# An antibody Fv against a Microbacteriaceae thioredoxin family protein

Target, a thioredoxin family protein from Microbacteriaceae (possibly a single domain): MRVEILHIEDCANWEEAALRVRTALAVTGHEDATIIITTLRTQEDAARVAFAGSPTITVDGQDLFPTDGGTTDLACRIYFTPSGLAGLPTVGQLTEAIGHRRIGGARVGGATS

Starting Fv: VH: QVQLQESGPGLVKPSETLSLTCTVSGFSVSSYRLHWVRQAPGKGLEWLGVIKYQGRTYYNTPFTSRLTISVDTSKNQFSLKLSSVTAADTAVYYCAREDSSAFQHWGQGTLVTVSS VL: EIVLTQSPDFQSVTPKEKVTITCRASQSVFNLLHWYQQKPDQSPKLLIKHIDELESGIPSRFSGSGSGTDFTLTINSLEAEDAATYYCQQSFGKVLTFGQGTKLEIK

Modelled complex:
């Protein structure tokens, strides 16, 4: 399992995202998963990956929180969380999303898509 | 080709301001994160601070009150000023360009001695 | 501040031997760990970025490994020209830090 955090320099949330992802991987039994932090500097960089605003968290190249599509815009991302709009998903949202990917890349039991 | 060159006085008196300039070629100072690093004689490397593309700076904690990093885009240069120097500020000073989070390009370094 | 502790501080090594230098971070720095070589009276030179990405022009006898908090620089067959001081450096924290350095000498 390869986890990548895609970010831009102007958005401050990537460091906290990395810490939350590490926690979620530990809770889901993936303490040995590789976490890669990647800085995107140009719109061309963003076009080459599944970027949807900073930070974007991918697992094996796929956005953990899929949207309508990617963007080449170098902008900060907004997540819908149980307590409202935020710049990051919660550890609980990460834990749930990571846990559901272990079943052949398909979500099981009608978990969020 | 990418080049960085430090320049400035090699001798500074205690309590005065150390002032250095890094002249760059092969790239624009406005397009990269640019750093100052120093090395006291016989010691390790110490990161001082960074200036980012839009002129934003971040300094190592011990230097926040004494250090200023600035950029002059018309001359393609960036500068270091360190106020109220003591003998502990004697070091070789390097400027460096960050590429992909690492310092791929360094100046040759300039020794600054703080002495009466 | 993220402290990087290198081991050993100094090593005297016979040519052609394998050399291992370790770097331990006080907290996870993820993949944002880099290695530099500095020869006397020279600027530092980037060897490896992001744990294991060898820079262009660096001999393949150099390699990096590790994860999270524990990292290793390996020189598989030491050459006389590899006598230098080696530094690890992290770029995860807002304050960037270097290890204290490891000096290699040739016996």
């Amino acid at each position: 399992m390869r986890v990548e955090i895609l970010h831009i320099e102007d958005c401050a949330n990537w460091e906290e995202a990395a810490l939350r992802v590490r926690t979620a991987l530990a809770v889901t039994g993936h303490e040995d998963a590789t976490i890669i932090i990647t800085t995107l500097r140009t719109q061309e960089d963003a076009a080459r990956v599944a970027f949807a605003g900073s930070p974007t968290i991918t697992v094996d190249g796929q956005d953990l929180f899929p949207t309508d599509g990617g963007t080449t815009d170098l902008a900060c991302r907004i997540y819908f969380t149980p307590s409202g709009l935020a710049g990051l998903p919660t550890v609980g949202q990460l834990t749930e999303a990571i846990g559901h990917r272990r079943i052949g890349g398909a979500r099981v039991g009608g978990a969020t898509s | 080709q990418v080049q960085l060159q430090e320049s400035g006085p090699g001798l500074v008196k205690p309590s005065e301001t150390l002032s250095l300039t890094c002249t760059v070629s092969g790239f624009s100072v406005s397009s990269y994160r640019l750093h100052w690093v120093r090395q006291a004689p016989g010691k390790g490397l110490e990161w001082l601070g960074v200036i980012k593309y839009q002129g934003r700076t971040y300094y190592n904690t011990p230097f926040t009150s004494r250090l200023t990093i600035s950029v002059d885009t018309s001359k393609n240069q960036f500068s270091l000023k360190l106020s109220s120097v003591t003998a502990a500020d004697t070091a070789v000073y390097y400027c460096a360009r960050e590429d992909s989070s690492a310092f791929q390009h360094w100046g040759q370094g300039t020794l600054v001695t703080v002495s009466s | 501040e993220i402290v990087l502790t290198q081991s050993p501080d100094f090593q005297s090594v016979t040519p052609k031997e394998k050399v291992t230098i370790t770097c331990r971070a006080s907290q996870s720095v993820f993949n944002l760990l880099h290695w530099y070589q500095q020869k006397p009276d020279q600027s530092p030179k980037l060897l490896i970025k992001h744990i294991d990405e060898l820079e262009s022009g660096i001999p393949s006898r150099f390699s990096g490994s590790g994860s999270g908090t524990d990292f290793t620089l390996t020189i598989n067959s030491l050459e006389a020209e590899d006598a230098a001081t080696y530094y690890c450096q992290q770029s995860f924290g807002k304050v960037l830090t270097f290890g204290q350095g490891t000096k290699l000498e040739i016996k």

The site had two contrasting parts. On one side, target Trp14, Glu15, Ala18, Leu19 and Arg22 formed a helical face beside a strand carrying Ile35, Ile36 and Ile37. The light chain covered this largely hydrophobic surface. On the other, the heavy chain faced an acidic target loop containing Glu9 and Asp10. Residues are numbered sequentially along each chain, not by an antibody numbering scheme.

All structures and binding effects here were computed, not measured, and may be mistaken. Each step was compared with the working design, the best variant up to that point.

## The helical face and the acidic loop

The first step changed light phenylalanine 92 to glutamate, in CDR-L3, and predicted binding was greatly reduced. The phenylalanine had rested against target Trp14, Glu15, Ala18, Leu19 and Ile37, spanning helix and strand. The variant could not be placed reliably on the target, so its contacts were unknown. Burying a carboxylate among nonpolar groups, near the acidic Glu15, was probably costly.

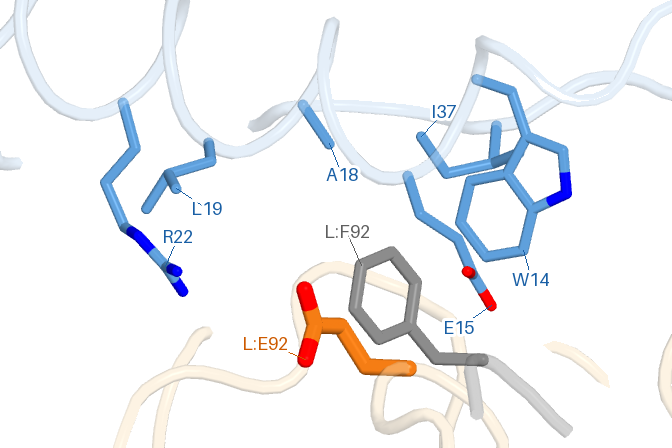
Light phenylalanine 92 (gray) to glutamate (orange), with target Trp14, Glu15, Ala18, Leu19, Arg22 and Ile37 in blue. Only one of the repeated predictions is pictured each time, with dashes for its possible hydrogen bonds; some don't hold up in repeat predictions, and the text doesn't count them.

Swapping heavy arginine 56 to lysine, in CDR-H2, left predicted binding essentially unchanged. The arginine had only grazed target Asp10, and the lysine made no lasting contact. Exchanging positive side chains at the rim seemed to matter little, and the arginine stayed.

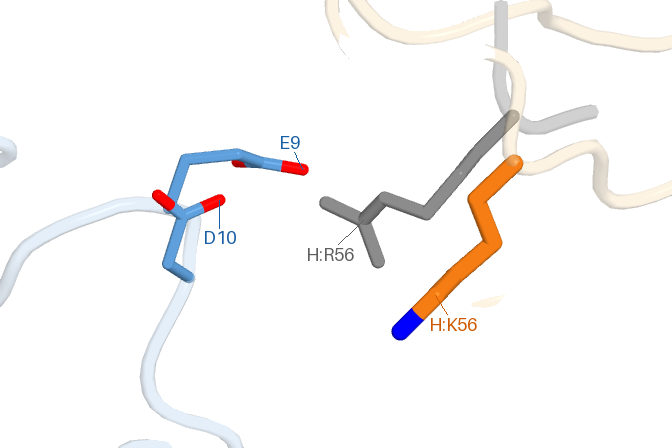
Heavy arginine 56 to lysine, with target Glu9 and Asp10.

## CDR-L1 between helix and strand

With the swap of light leucine 32 to glutamate, predicted affinity decreased sharply. Leucine had packed against target Trp14 and Ile37, whereas the variant had no dependable binding geometry. A charged group here would presumably shed water without finding a compensating partner.

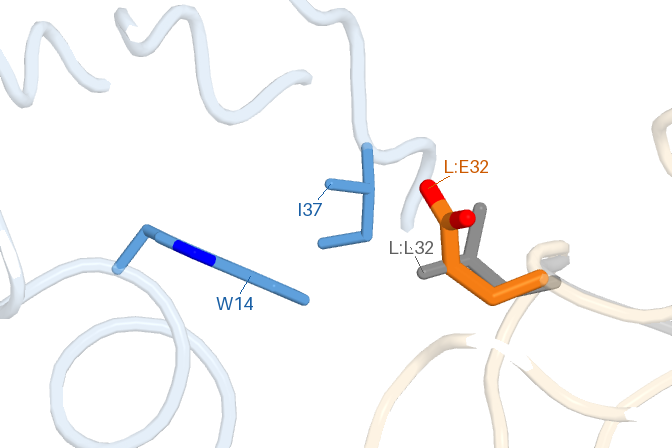
Light leucine 32 to glutamate, with target Trp14 and Ile37.

Changing light leucine 32 to glutamine also greatly reduced predicted binding. Again an uncertain placement replaced the packing on target Trp14 and Ile37. Because glutamine is neutral, charge alone could not explain both results. The likelier common cause was the loss of a branched, nonpolar side chain from a nonpolar surface.

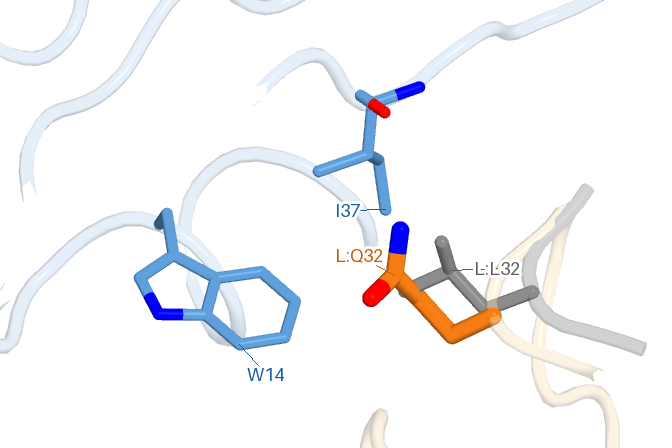
Light leucine 32 to glutamine, with target Trp14 and Ile37.

The next step took light phenylalanine 30 to serine, and the variant was predicted to bind far more weakly. The ring had lain across target Ala18, Leu19 and Arg22 on the helix and Ile35 and Ile37 on the strand. No convincing complex emerged with serine, which was probably too small and polar to cover that surface.

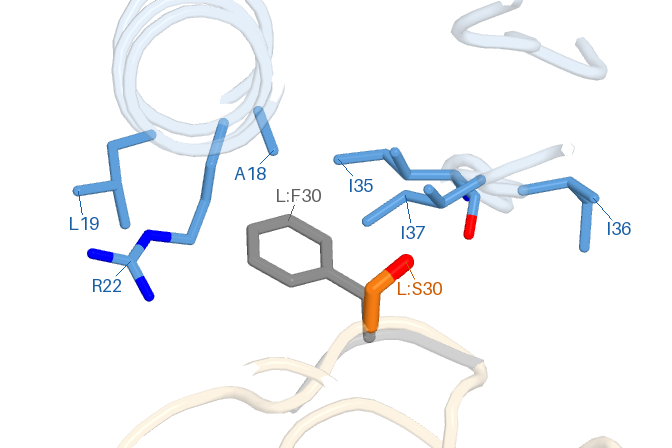
Light phenylalanine 30 to serine, overlaid on the earlier pose, with target Ala18, Leu19, Arg22, Ile35, Ile36 and Ile37.

Changing light asparagine 31 to phenylalanine made predicted affinity fall steeply. Asparagine had packed against target Ile36 and hydrogen-bonded to the backbone of Ile37; the variant's position was unresolved. Even a strand of isoleucines can expose polar backbone groups, and a phenyl ring cannot replace an amide as their partner.

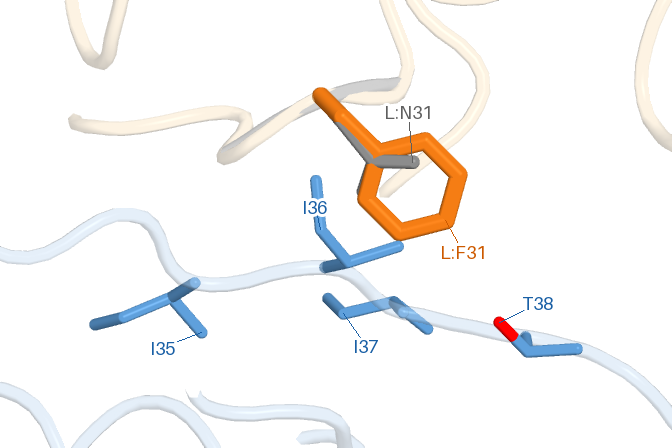
Light asparagine 31 to phenylalanine, overlaid on the earlier pose, with target Ile35, Ile36, Ile37 and Thr38.

A swap of light asparagine 31 to leucine likewise reduced predicted binding by a wide margin. No trustworthy arrangement replaced the contacts with target Ile36 and Ile37. Leucine is close to asparagine in size, which pointed to the missing hydrogen bond, more than bulk, as the difficulty.

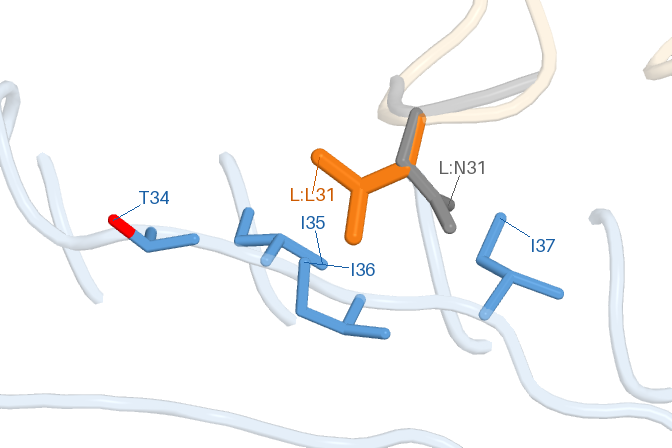
Light asparagine 31 to leucine, overlaid on the earlier pose, with target Thr34, Ile35, Ile36 and Ile37.

## The target's glutamates

One step combined heavy tyrosine 53 to serine, in CDR-H2, with light lysine 94 to arginine, in CDR-L3, and predicted binding was about the same. Tyrosine had packed against target Glu9 and hydrogen-bonded to it. Serine lost the packing but bonded to Glu9 through both side chain and backbone, perhaps an even trade. Light Arg94, like the lysine, only brushed target Glu15. Neither swap was tested alone, and neither was kept.

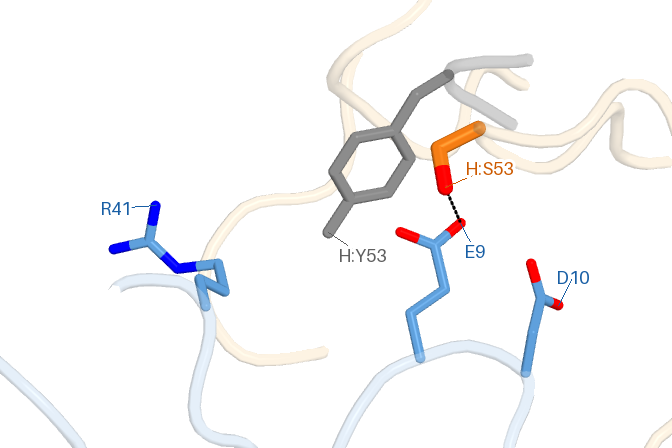
Heavy tyrosine 53 to serine, with target Glu9, Asp10 and Arg41.

## The strand backbone and the neighbouring helix

When the swap was light asparagine 31 to methionine, the Fv was predicted to bind much more weakly. The asparagine's bond to the target Ile37 backbone was unavailable to methionine, and the complex was poorly defined. Aromatic, branched and flexible hydrophobic side chains had now fared alike, suggesting that this position needed its polar amide.

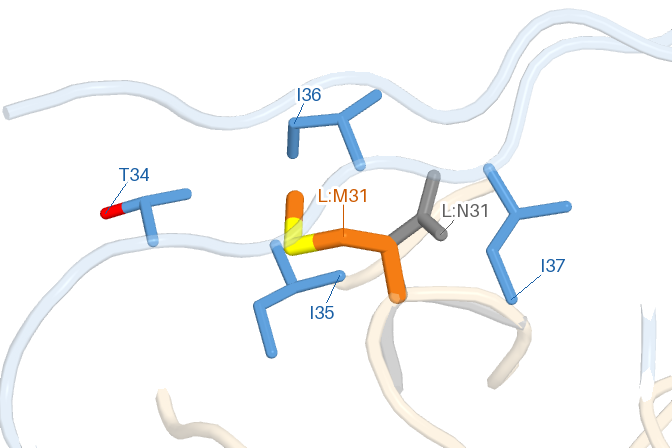
Light asparagine 31 to methionine, overlaid on the earlier pose, with target Thr34, Ile35, Ile36 and Ile37.

Changing light phenylalanine 92 to aspartate caused a large decrease in predicted affinity. Without the ring against the target helix and Ile37, the Fv had no reliable placement. Aspartate, like glutamate, both removed nonpolar surface and added negative charge, so these possible causes could not be separated. The starting Fv remained the working design.

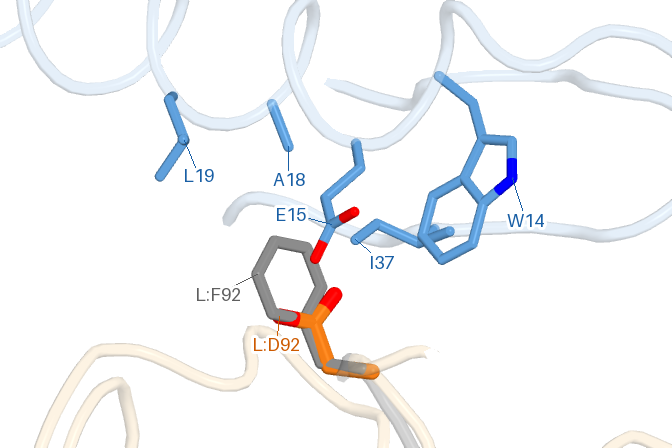
Light phenylalanine 92 to aspartate, with target Trp14, Glu15, Ala18, Leu19 and Ile37.

## CDR-H3 and the target strands

The swap of heavy serine 101 to histidine greatly improved predicted binding. Serine had scarcely reached target Thr39. Histidine hydrogen-bonded to target His7 and Thr39 and packed against Trp14, while heavy Tyr53 gained a hydrogen bond to the backbone of target Asp10. The imidazole probably suited this spot because it combines greater reach, polar nitrogens and a flat packing face. This variant became the working design.

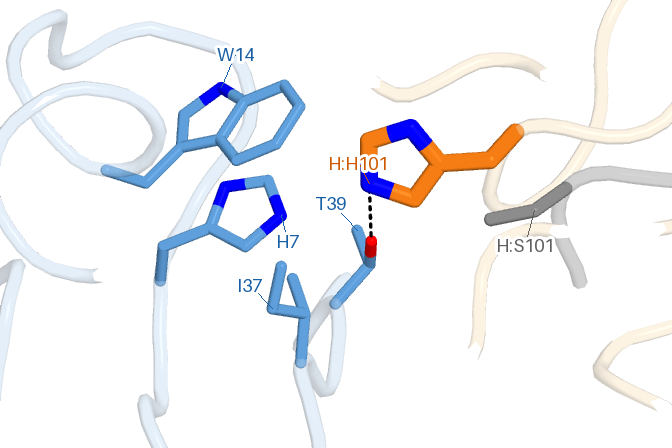
Heavy serine 101 to histidine, with target His7, Trp14, Ile37 and Thr39.

## The surface beneath light position 30

On that background, changing light phenylalanine 30 to tryptophan strongly reduced predicted binding. Phenylalanine had fitted between the target helix and Ile35 and Ile37, but the tryptophan variant could not be positioned with confidence. Aromatic character was evidently not enough, and the larger ring may have crowded the space.

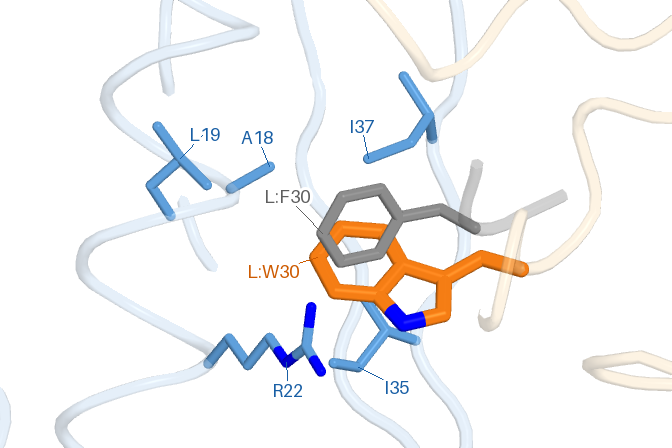
Light phenylalanine 30 to tryptophan, with target Ala18, Leu19, Arg22, Ile35 and Ile37.

Taking light phenylalanine 30 to isoleucine also gave an Fv predicted to bind far more weakly. No well-defined contacts succeeded the ring's span from target Arg22 to Ile37. Together, the serine, tryptophan and isoleucine results suggested a need for the size and flat shape of a phenyl ring. Light Phe30 was retained.

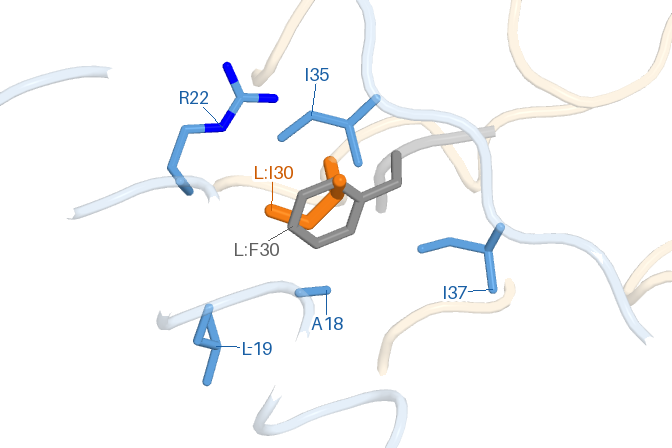
Light phenylalanine 30 to isoleucine, with target Ala18, Leu19, Arg22, Ile35 and Ile37.

## The acidic loop and the target's arginines

The next step paired heavy arginine 33 to serine, in CDR-H1, with light serine 28 to tryptophan, in CDR-L1, and predicted affinity increased. Heavy Arg33 had by then formed a salt bridge with target Glu9, which the new serine hardly touched. Light Trp28 packed against target Arg22, where serine had made only glancing contact. An indole offers a broad, electron-rich face well suited to arginine.

Elsewhere, heavy Gln54 gained packing on target Asp10, and light Lys94 formed a salt bridge with target Glu15. Heavy Tyr53 lost its bond to the target Asp10 backbone, and heavy Glu98 again lay near the like-charged target Glu9, as it had at the start. The gains apparently outweighed the losses, although neither swap could be credited alone. Both were carried forward.

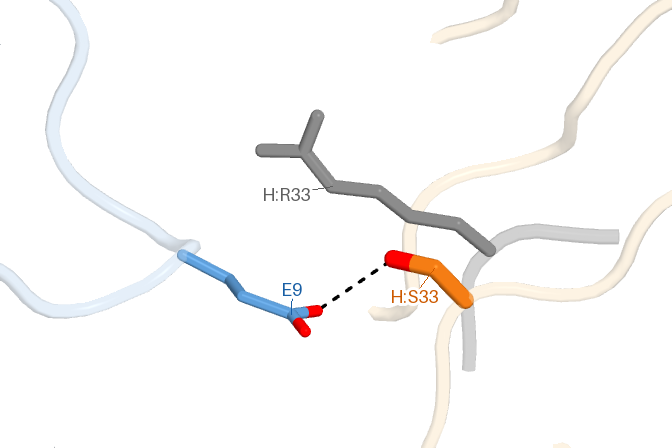
Heavy arginine 33 to serine, with target Glu9.

With the swap of heavy tyrosine 53 to lysine, predicted binding was improved. In the working design, tyrosine had packed against target Asp10 and hydrogen-bonded to it. Lysine lay along both Glu9 and Asp10 and formed a salt bridge with Asp10. Positive charge plausibly complemented this loop better than the neutral hydroxyl of tyrosine or the earlier serine. Heavy Lys53 joined the working design.

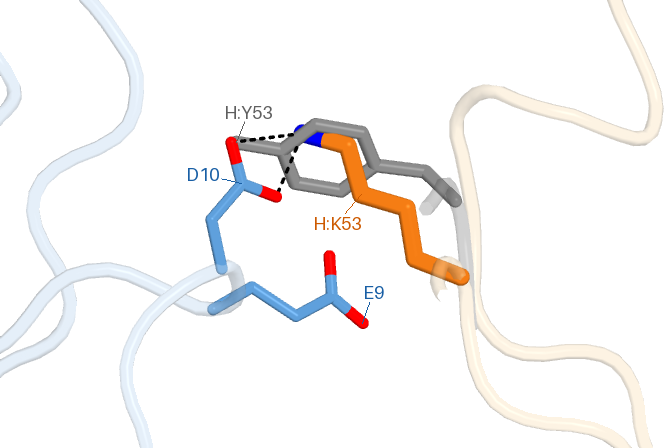
Heavy tyrosine 53 to lysine, with target Glu9 and Asp10.

Swapping heavy serine 31 to threonine, in CDR-H1, made no appreciable difference to predicted affinity. Serine had skimmed target Glu9 and Arg41, while threonine hydrogen-bonded to Arg41 through its own backbone. The contacts did not explain why that bond brought no gain, and the swap was not kept.

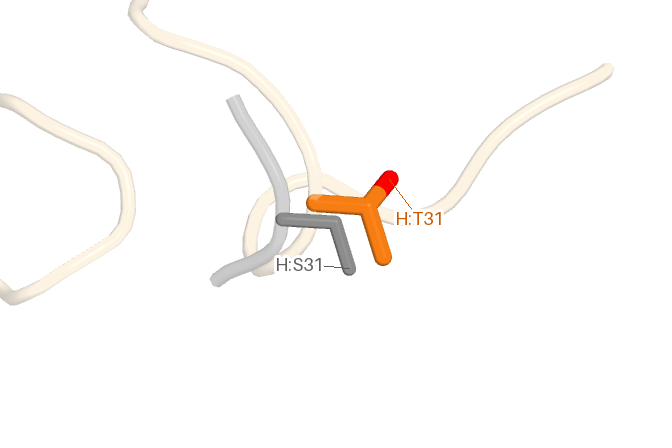
Heavy serine 31 to threonine, with no target residue drawn.

After the swap of heavy glutamine 54 to serine, in CDR-H2, predicted binding was effectively unchanged. Glutamine had hydrogen-bonded to the backbone of target Glu9, and serine held no persistent contact. That bond seemed dispensable, perhaps because water could replace it. The glutamine stayed.

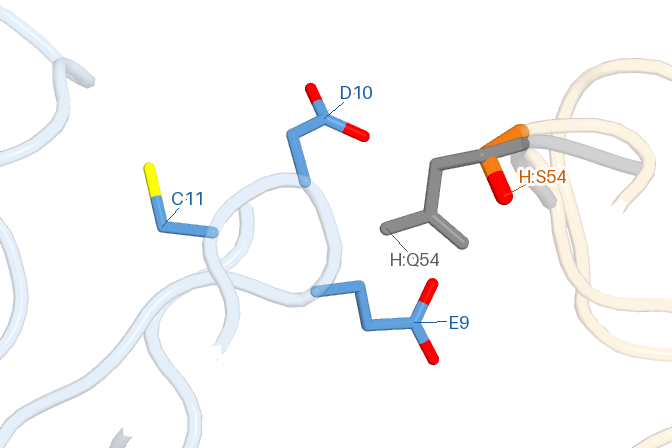
Heavy glutamine 54 to serine, with target Glu9, Asp10 and Cys11.

## The interface as a whole

The best design overall carried heavy Ser33, Lys53 and His101 together with light Trp28. It was predicted to bind far more tightly than the starting Fv, and its interface was modelled with confidence.

Final Fv: VH: QVQLQESGPGLVKPSETLSLTCTVSGFSVSSYSLHWVRQAPGKGLEWLGVIKKQGRTYYNTPFTSRLTISVDTSKNQFSLKLSSVTAADTAVYYCAREDSHAFQHWGQGTLVTVSS VL: EIVLTQSPDFQSVTPKEKVTITCRASQWVFNLLHWYQQKPDQSPKLLIKHIDELESGIPSRFSGSGSGTDFTLTINSLEAEDAATYYCQQSFGKVLTFGQGTKLEIK

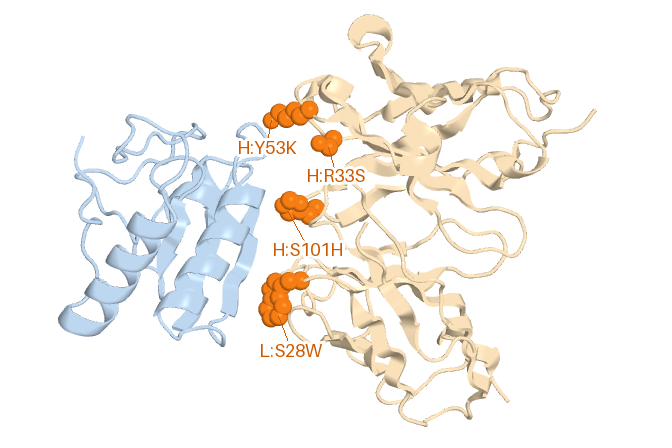
The final complex, with the target pale blue, the Fv pale orange and the side chains that differ from the start as orange spheres.

The predictions favored a closely fitted light chain over the target's helix and strand: phenylalanine at light 30 and 92, leucine at light 32, and asparagine at light 31 to bond with the target Ile37 backbone. They strongly disfavored acids at light 92, acidic or polar replacements at light 32, hydrophobic replacements at light 31, and every change of size or shape tried at light 30.

On the heavy chain, they favored histidine at 101, reaching target His7, Trp14 and Thr39, and lysine at 53, pairing with target Asp10. Light Trp28 against target Arg22 was favored in combination with heavy Ser33, which hydrogen-bonded to target Glu9 in the final model. Heavy 31, 54 and 56 tolerated modest swaps without predicted benefit. Overall, the predictions favored keeping the light chain's packing and its bond to the strand intact, while adding side chains with the reach and chemistry to meet the polar and charged groups around them.